# Interface mutations in a minibinder against bacterial glutaredoxin

Target, a bacterial glutaredoxin: MSNVVLYTKAYCPFCQRALALLDSKGVDYTNIDIGVHPERRDEMIDKANGGYTVPQIFINDEHIGGCDDMMAIEAQGLLDAKLNA

Starting minibinder, 93 residues: SAEAEAQRLLREMERLARRLSRARNAGELDRLERELEAAFERWLEAMKEAGIITSEEQVREAEEDFREQLEYLKARARLHFAGDEAERERRRQ

Modelled complex:
Amino acid sequence: MSNVVLYTKAYCPFCQRALALLDSKGVDYTNIDIGVHPERRDEMIDKANGGYTVPQIFINDEHIGGCDDMMAIEAQGLLDAKLNA
Amino acid sequence: SAEAEAQRLLREMERLARRLSRARNAGELDRLERELEAAFERWLEAMKEAGIITSEEQVREAEEDFREQLEYLKARARLHFAGDEAERERRRQ
Repeated sequence: MSNVVLYTKAYCPFCQRALALLDSKGVDYTNIDIGVHPERRDEMIDKANGGYTVPQIFINDEHIGGCDDMMAIEAQGLLDAKLNA
Repeated sequence: SAEAEAQRLLREMERLARRLSRARNAGELDRLERELEAAFERWLEAMKEAGIITSEEQVREAEEDFREQLEYLKARARLHFAGDEAERERRRQ
């Protein structure tokens, strides 16, 4: 069972796209909405090594990056292995 | 439906963002930026028609988040093709 965490905001199209991909794979992720919980923004930036945009995606504590990074991994056929590790 | 169109536009925006971050030069970057902005405007309209985005504050929030991500992608693209230009110059020497 993988541990998937995202930091997001409401009405962020790239967040919605990232969540849609994970939903399509049946992933049980934790979604941290930093618009609702602004106090969680600094922890996102720290964990993302300075990444300040949403989404920020973590799989088993590995920083995947944003939506474009996760989609690139999916296009390479490597995302399922990370989700199942 | 408006919801279905919004989902189609999210997929289009994702593909455009990937291409934008890998733009080979300033001209391609500018073109992809315009395409991504147009797709975002259509997505926003679809979200309004679906009744999902209904207030001026929600619109401003969506626009702000999109602008931040766009500037991030443009910065990545500039670093990417600046590196490619340096590599090509080294090969010529």

In the starting model, binder helix 1 lay against target P13, F14, Q16 and R17, helix 2 also touched P13, and the following loop met target Y11. Helix 3 ran from target Y11 and K9, past F14 and T53, to the acidic pair D68 and D69.

All structures and effects on binding were computed rather than measured. Each step mutated the template, meaning the best design so far, and was compared with it.

## Helix 3 and the surface around target T53

Step 1 made Q69E in helix 3, where the glutamine rested on target F14 and hydrogen-bonded to target T53. With Q69E, predicted binding came out far weaker than for the template. The variant could not be placed reliably, so a cost from putting a charge beside F14 was only a possibility.

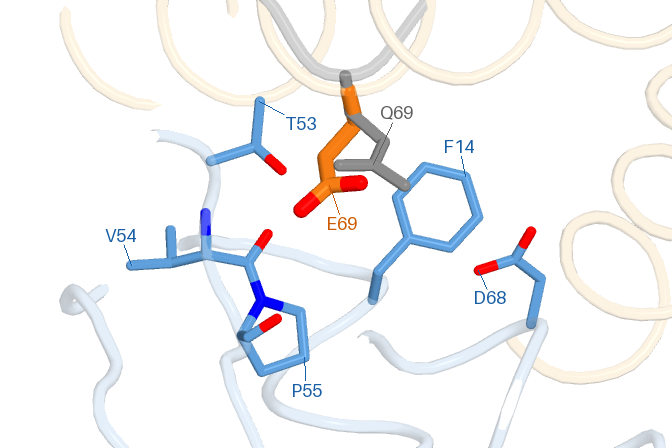
Q69E laid onto the earlier pose near target F14, T53 and V54, with the old side chain gray, the new one orange and target residues blue. These views use one predicted model apiece and draw its polar contacts as dashes; the text follows the consensus of the predictions, so the two can differ.

Step 2 made Y72K, replacing a helix 3 tyrosine that lay against target T53. Predicted affinity went down, and the template was retained. No dependable pose emerged to show what the lysine did.

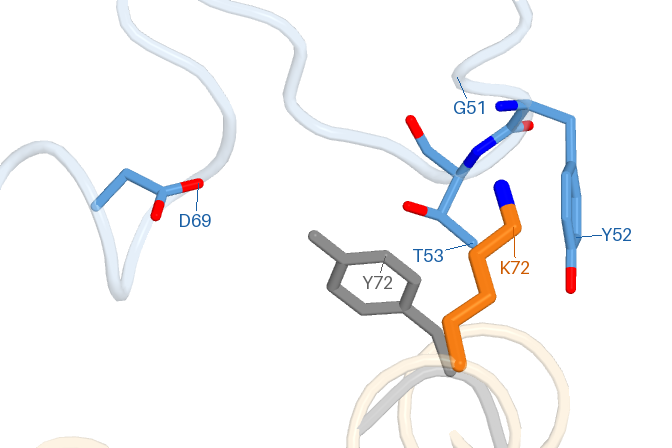
Y72K laid onto the earlier pose, with target Y52, T53 and D69.

Step 3 combined Y72K, again replacing the tyrosine on target T53, with F81Q, at a helix 3 position lacking any stable target contact. The predicted effect was to improve binding, and this variant became the template. Binder K72 kept the T53 contact and formed a salt bridge with target D68. Binder D65 traded target K9 for C12, and binder Q69 lost its hydrogen bond to T53. Lysine plausibly suited the acidic patch, but it had failed alone. F81Q therefore made the difference in this background, although Q81 had no steady contact to explain how.

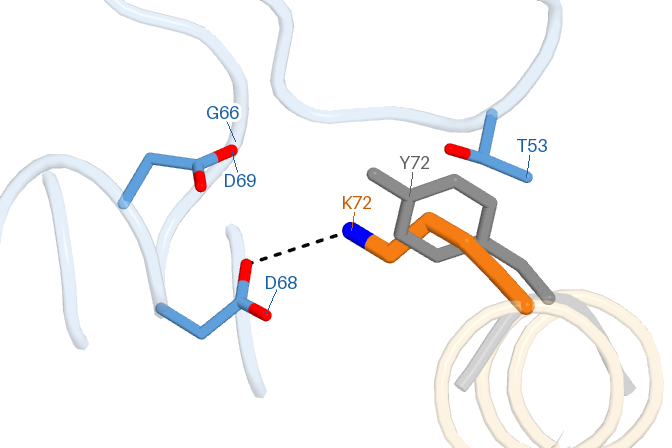
Y72K with target T53, G66, D68 and D69.

## Helices 1 and 2 against the target helices

Step 4 paired R18E in helix 1 with M47D in helix 2. The arginine had grazed target D68, M71, A72 and A75, and the methionine had grazed target Q16. Set against the template, the variant's modelled binding was judged far worse. Neither new residue held a contact, binder R11 left target R17, and binder M13 left target F14. An acid near target D68 or a charge in place of a hydrophobic residue could have been responsible.

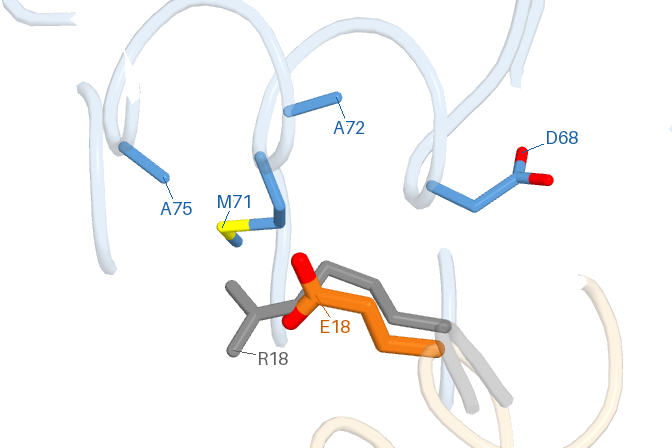
R18E with target D68, M71, A72 and A75.

Step 5 made L10F and R18K in helix 1. The leucine had nestled against target P13 and Q16, while the arginine only skimmed the helix bearing target D68. Affinity was estimated to be far lower than that of the template, and the binding mode became uncertain. Phenylalanine may have been too bulky beside P13, but its effect was not separated from that of the lysine.

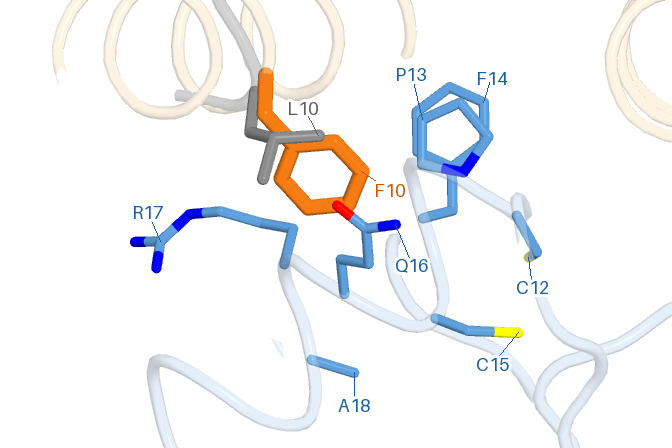
L10F laid onto the earlier pose, with target P13, F14, Q16 and R17.

## Contacts around target Y11, F14 and D68

Step 6 made Q69E on the template carrying K72 and Q81. Here the glutamine touched target F14 and hydrogen-bonded to the backbone of target V54. The predicted consequence for complex formation was a gain, and the mutation was carried forward. Binder E69 stayed on F14, despite the like charge of target D68 nearby, and binder F66 joined it there. Binder D65 regained its salt bridge to target K9 as binder E68 lost its own. The mutation that had failed in step 1 thus depended on its background, perhaps because binder K72 now offset the local negative charge.

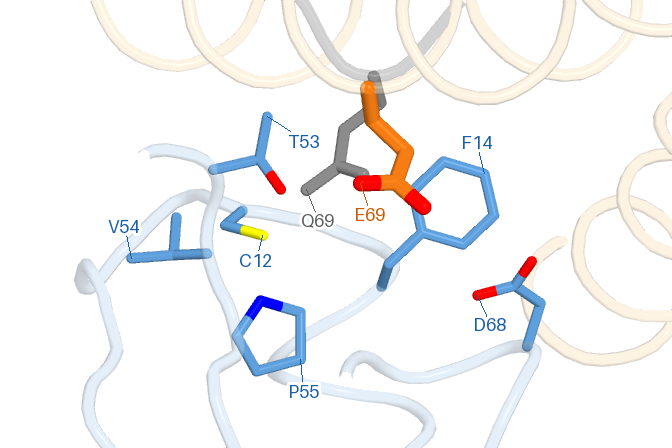
Q69E with target F14, V54, P55 and D68.

Step 7 made Q58A and E61K in helix 3. The glutamine had both packed against and hydrogen-bonded to target Y11, which the glutamate only brushed. With this pair, computed binding came out far weaker, and no reliable pose was found. Removing the hydrogen bond and placing a positive charge near target K9 were both plausible causes.

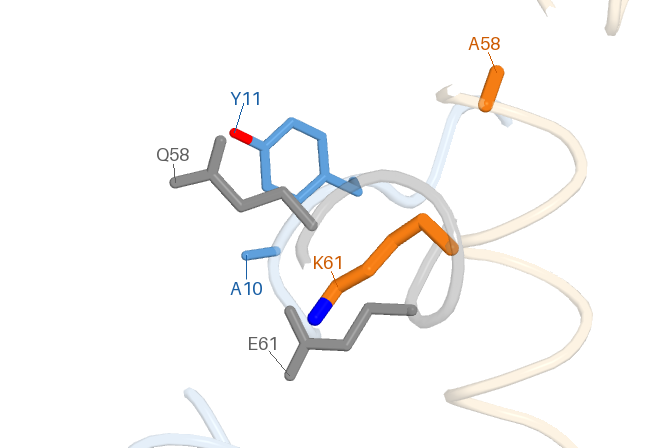
E61K and Q58A with target A10 and Y11.

Step 8 made K72V and E87K in helix 3. The original lysine had formed a salt bridge with target D68, whereas the glutamate had no lasting target contact. Predicted affinity fell, and the template was kept. Binder V72 only grazed target Y52 and T53, and binder K87 found no steady partner. A new hydrogen bond from binder E69 to target T53 apparently did not make up for the lost salt bridge, although E87K may also have contributed.

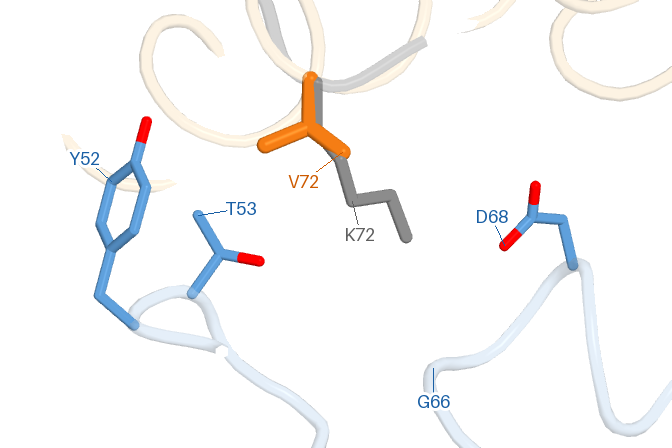
K72V with target Y52, T53, G66 and D68.

Step 9 made M13L in helix 1, where the methionine lay on target P13 and F14. Its modelled effect was to improve binding, and it entered the template. The leucine touched the same residues, so the contacts did not explain the gain. A less flexible hydrophobic side chain may have covered the patch at a smaller cost in conformational freedom.

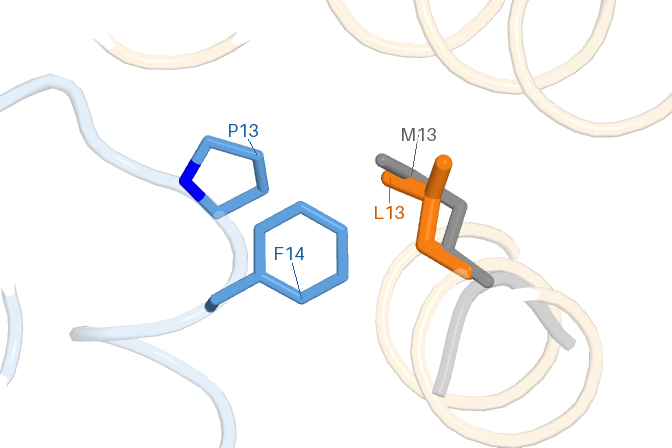
M13L with target P13 and F14.

Step 10 combined I53V in the loop with Q58S in helix 3. Both original residues had leaned on target Y11, and the glutamine had also hydrogen-bonded to it. Compared with the template, predicted binding was judged far worse. Both shorter side chains still reached Y11, but the hydrogen bond was gone. Together with step 7, this suggested that reach mattered around the tyrosine, although neither step isolated binder position 58.

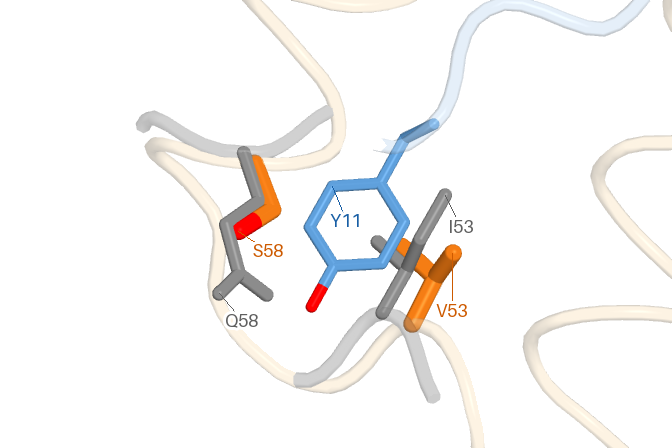
Q58S and I53V with target Y11.

## Helix 1 at target R17 and helix 3 along the target loops

Step 11 made E14D and S21E in helix 1. The glutamate had rested against target R17 and M71, and the serine had lightly touched target D68. Affinity was estimated to be higher than that of the template, and both mutations were adopted. Binder D14 and E21 each formed a salt bridge with R17, and the binder settled into a shifted pose. Binder A17 moved from target F14 to R17, and binder M47 reached target Y11. Meanwhile, binder L13 left target F14, binder Q58 lost its hydrogen bond to Y11, and binder R18 approached the like charge of target R17. Flanking the target arginine with acids probably outweighed these costs, but neither mutation could be credited alone.

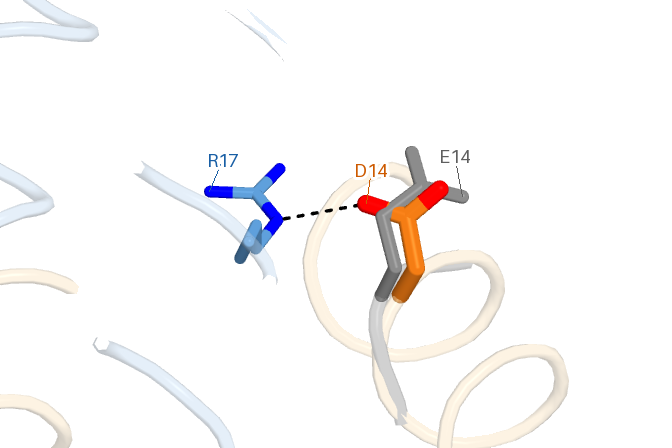
E14D beside target R17, with the old binder laid onto the new pose.

Step 12 made D65M in helix 3. The aspartate had formed a salt bridge with target K9, touched target T53 and V54, and hydrogen-bonded to the V54 backbone. The computed consequence for complex formation was a large loss. The methionine lay against target K9, Y11 and C12, and binder L13, A17 and M47 lost contacts while L73 and R76 gained others. Hydrophobic packing apparently could not replace a carboxylate that satisfied both a lysine and a backbone amide.

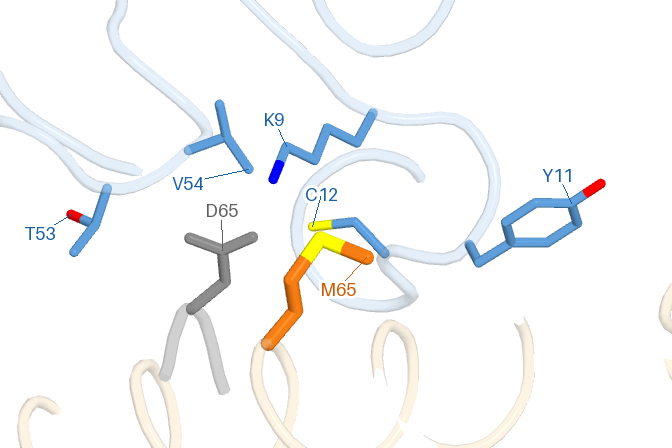
D65M with target K9, Y11, C12, T53 and V54.

Step 13 made E69I, one helical turn further along. The glutamate had fitted against target F14, P55, G66 and C67 and hydrogen-bonded to the backbone of target C67 and D68. With E69I, predicted binding came out far weaker. The isoleucine touched target F14 and D68 but could not accept hydrogen bonds. Binder K72 and R76 gained salt bridges, while binder L13, A17 and E64 lost interactions. Exposed backbone amides at the start of a helix suit a carboxylate, so the glutamate had probably been capping the target helix that began at C67.

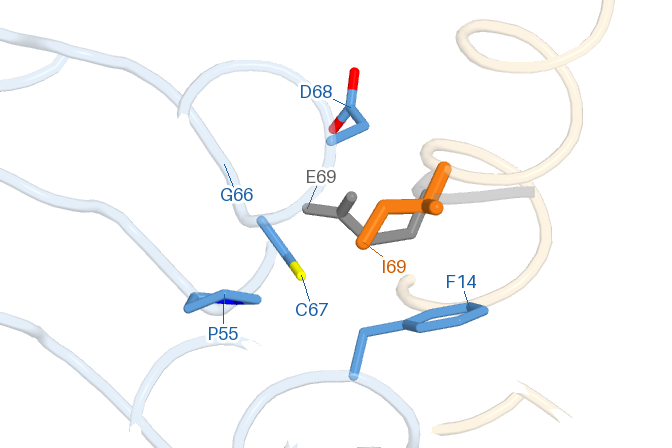
E69I with target F14, P55, G66, C67 and D68.

## The target P13 patch and the polar surface around it

Step 14 made L10R in helix 1 and K72I in helix 3. The leucine had covered target P13 and Q16, and the lysine had lain against target D68 and D69, forming a salt bridge with the latter. Predicted affinity dropped sharply, and the complex could not be modelled with confidence. The pair put a charge on a largely nonpolar patch and removed one from an acidic patch, and either change could have been costly.

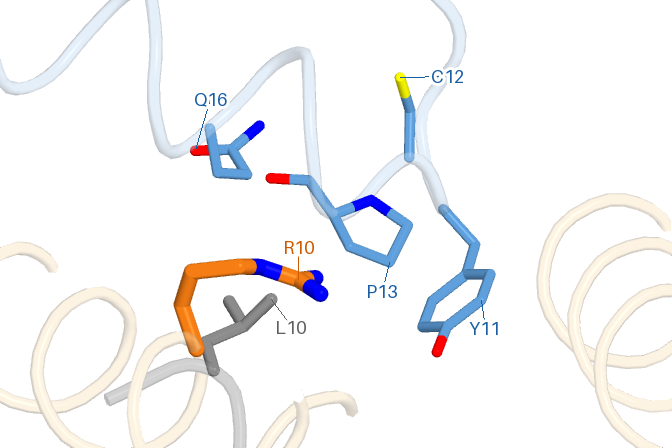
L10R with target Y11, C12, P13 and Q16.

Step 15 made E61D in helix 3. The glutamate had formed a salt bridge with target K9 and had touched and hydrogen-bonded to target Y11. The predicted effect was to reduce binding relative to the template. The aspartate kept all these interactions, so local contacts gave no clear explanation. Elsewhere, binder E21 neared the like charge of target D68 and binder K72 stopped packing against target D69, although binder L73 and R76 gained contacts. The shorter acid may have required a less favorable fit overall.

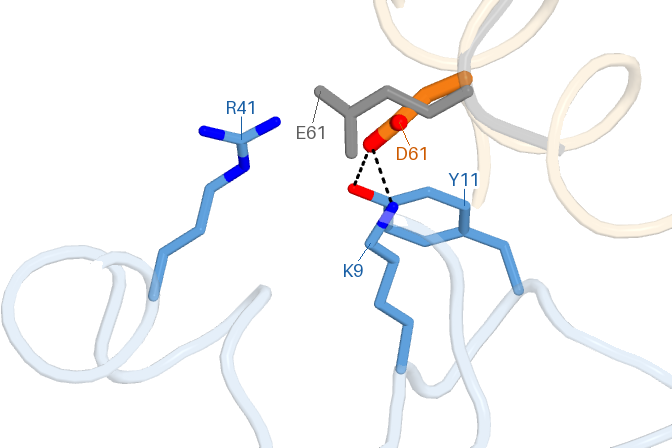
E61D with target K9, Y11 and R41.

Step 16 made D65R and E69P in helix 3. The aspartate had engaged target K9 and the V54 backbone, and the glutamate had engaged target F14 and the backbone of C67 and D68. Against the template, computed binding was judged far worse, with no trustworthy pose. Both carboxylates were gone, arginine would be expected to repel K9, and proline could have distorted the helix.

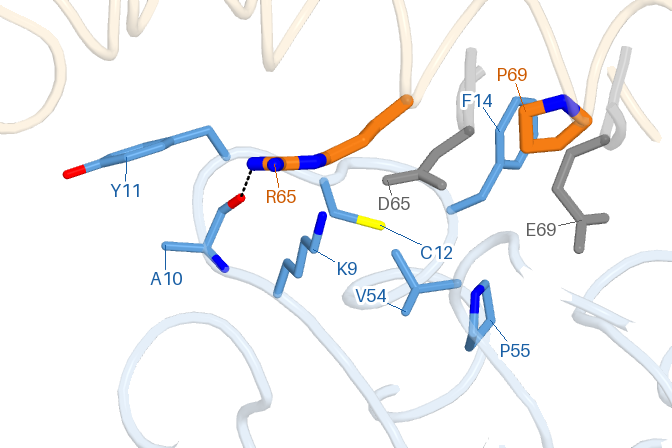
D65R and E69P with target K9, Y11, F14, V54 and P55.

Step 17 made E64V and F66Y in helix 3. The glutamate had touched and hydrogen-bonded to target Y52, and the phenylalanine had rested on target F14. Affinity was estimated to be close to that of the template, which was kept. Binder V64 only brushed target Y52 and T53, while binder Y66 preserved the aromatic contact. The hydrogen bond to Y52 seemed dispensable, unless the tyrosine or new contacts from binder L73 and R76 compensated for it.

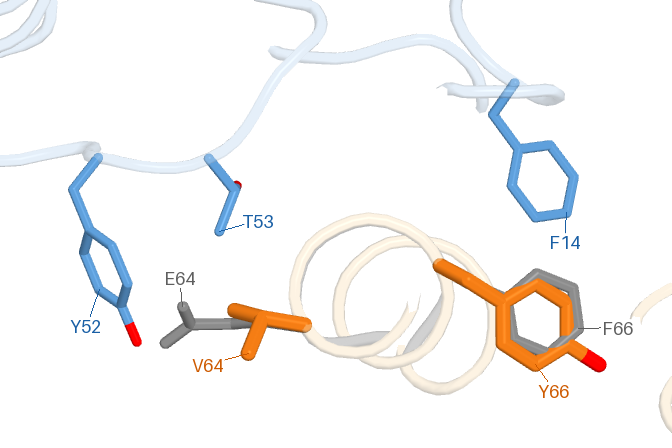
E64V and F66Y with target F14, Y52 and T53.

Step 18 made D14F in helix 1 and I53K in the loop. The aspartate had formed a salt bridge with target R17, and the isoleucine had lain against target Y11. The predicted consequence for complex formation was a large loss. The new phenylalanine touched target P13, F14 and R17, the lysine held no contact, and the pose changed. Helix 2 gained contacts, but binder Q58 and E61 lost interactions with Y11. The added packing probably failed to repay the lost salt bridge and the disruption around Y11, though the two mutations were not separated.

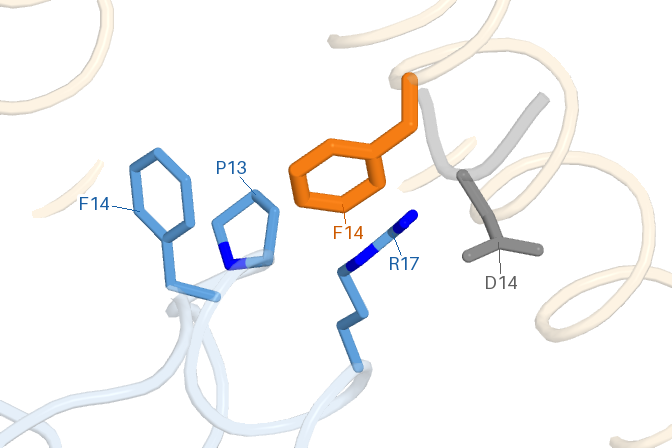
D14F with target P13, F14 and R17.

## The whole interface

The best design was the template established in step 11, carrying M13L, E14D, S21E, Q69E, Y72K and F81Q. It was predicted to bind far better than the starting design, and its interface was modelled with confidence.

Final sequence: SAEAEAQRLLRELDRLARRLERARNAGELDRLERELEAAFERWLEAMKEAGIITSEEQVREAEEDFREELEKLKARARLHQAGDEAERERRRQ

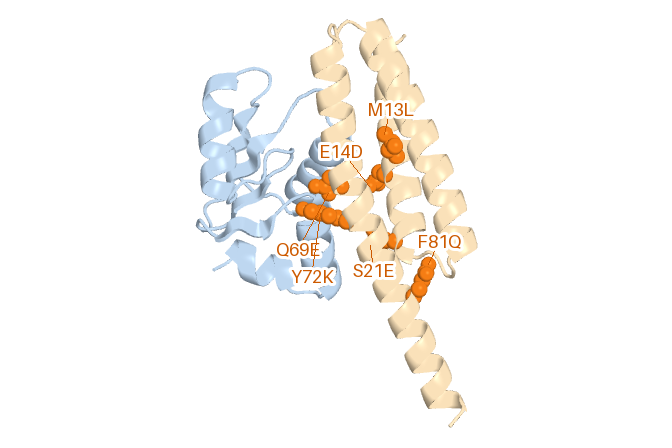
The whole final complex, with the target pale blue, the binder pale orange and the side chains that differ from the start as orange spheres.

The predictions favored a row of acids on binder helix 3: glutamate at 61 for target K9 and Y11, aspartate at 65 for target K9 and the V54 backbone, and glutamate at 69 for the backbone of target C67 and D68. Binder K72 and R76 complemented target D68 and D69. These preferences depended on context, since binder K72 helped only alongside Q81, and E69 only once both were present.

On helix 1, the predictions favored leucines at 10 and 13 against target P13, and acids at 14 and 21, tested as a pair, around target R17. Binder I53 and Q58 were best left in place against target Y11, while positions 64 and 66 tolerated a joint change. The predictions argued against hydrophobic replacements at binder 65 or 69 and a shorter acid at 61. On the evidence of paired mutations only, they also disfavored bulk or charge at binder 10, an aromatic residue at 14, shorter or charged residues at 53, small residues at 58, and aliphatic residues at 72.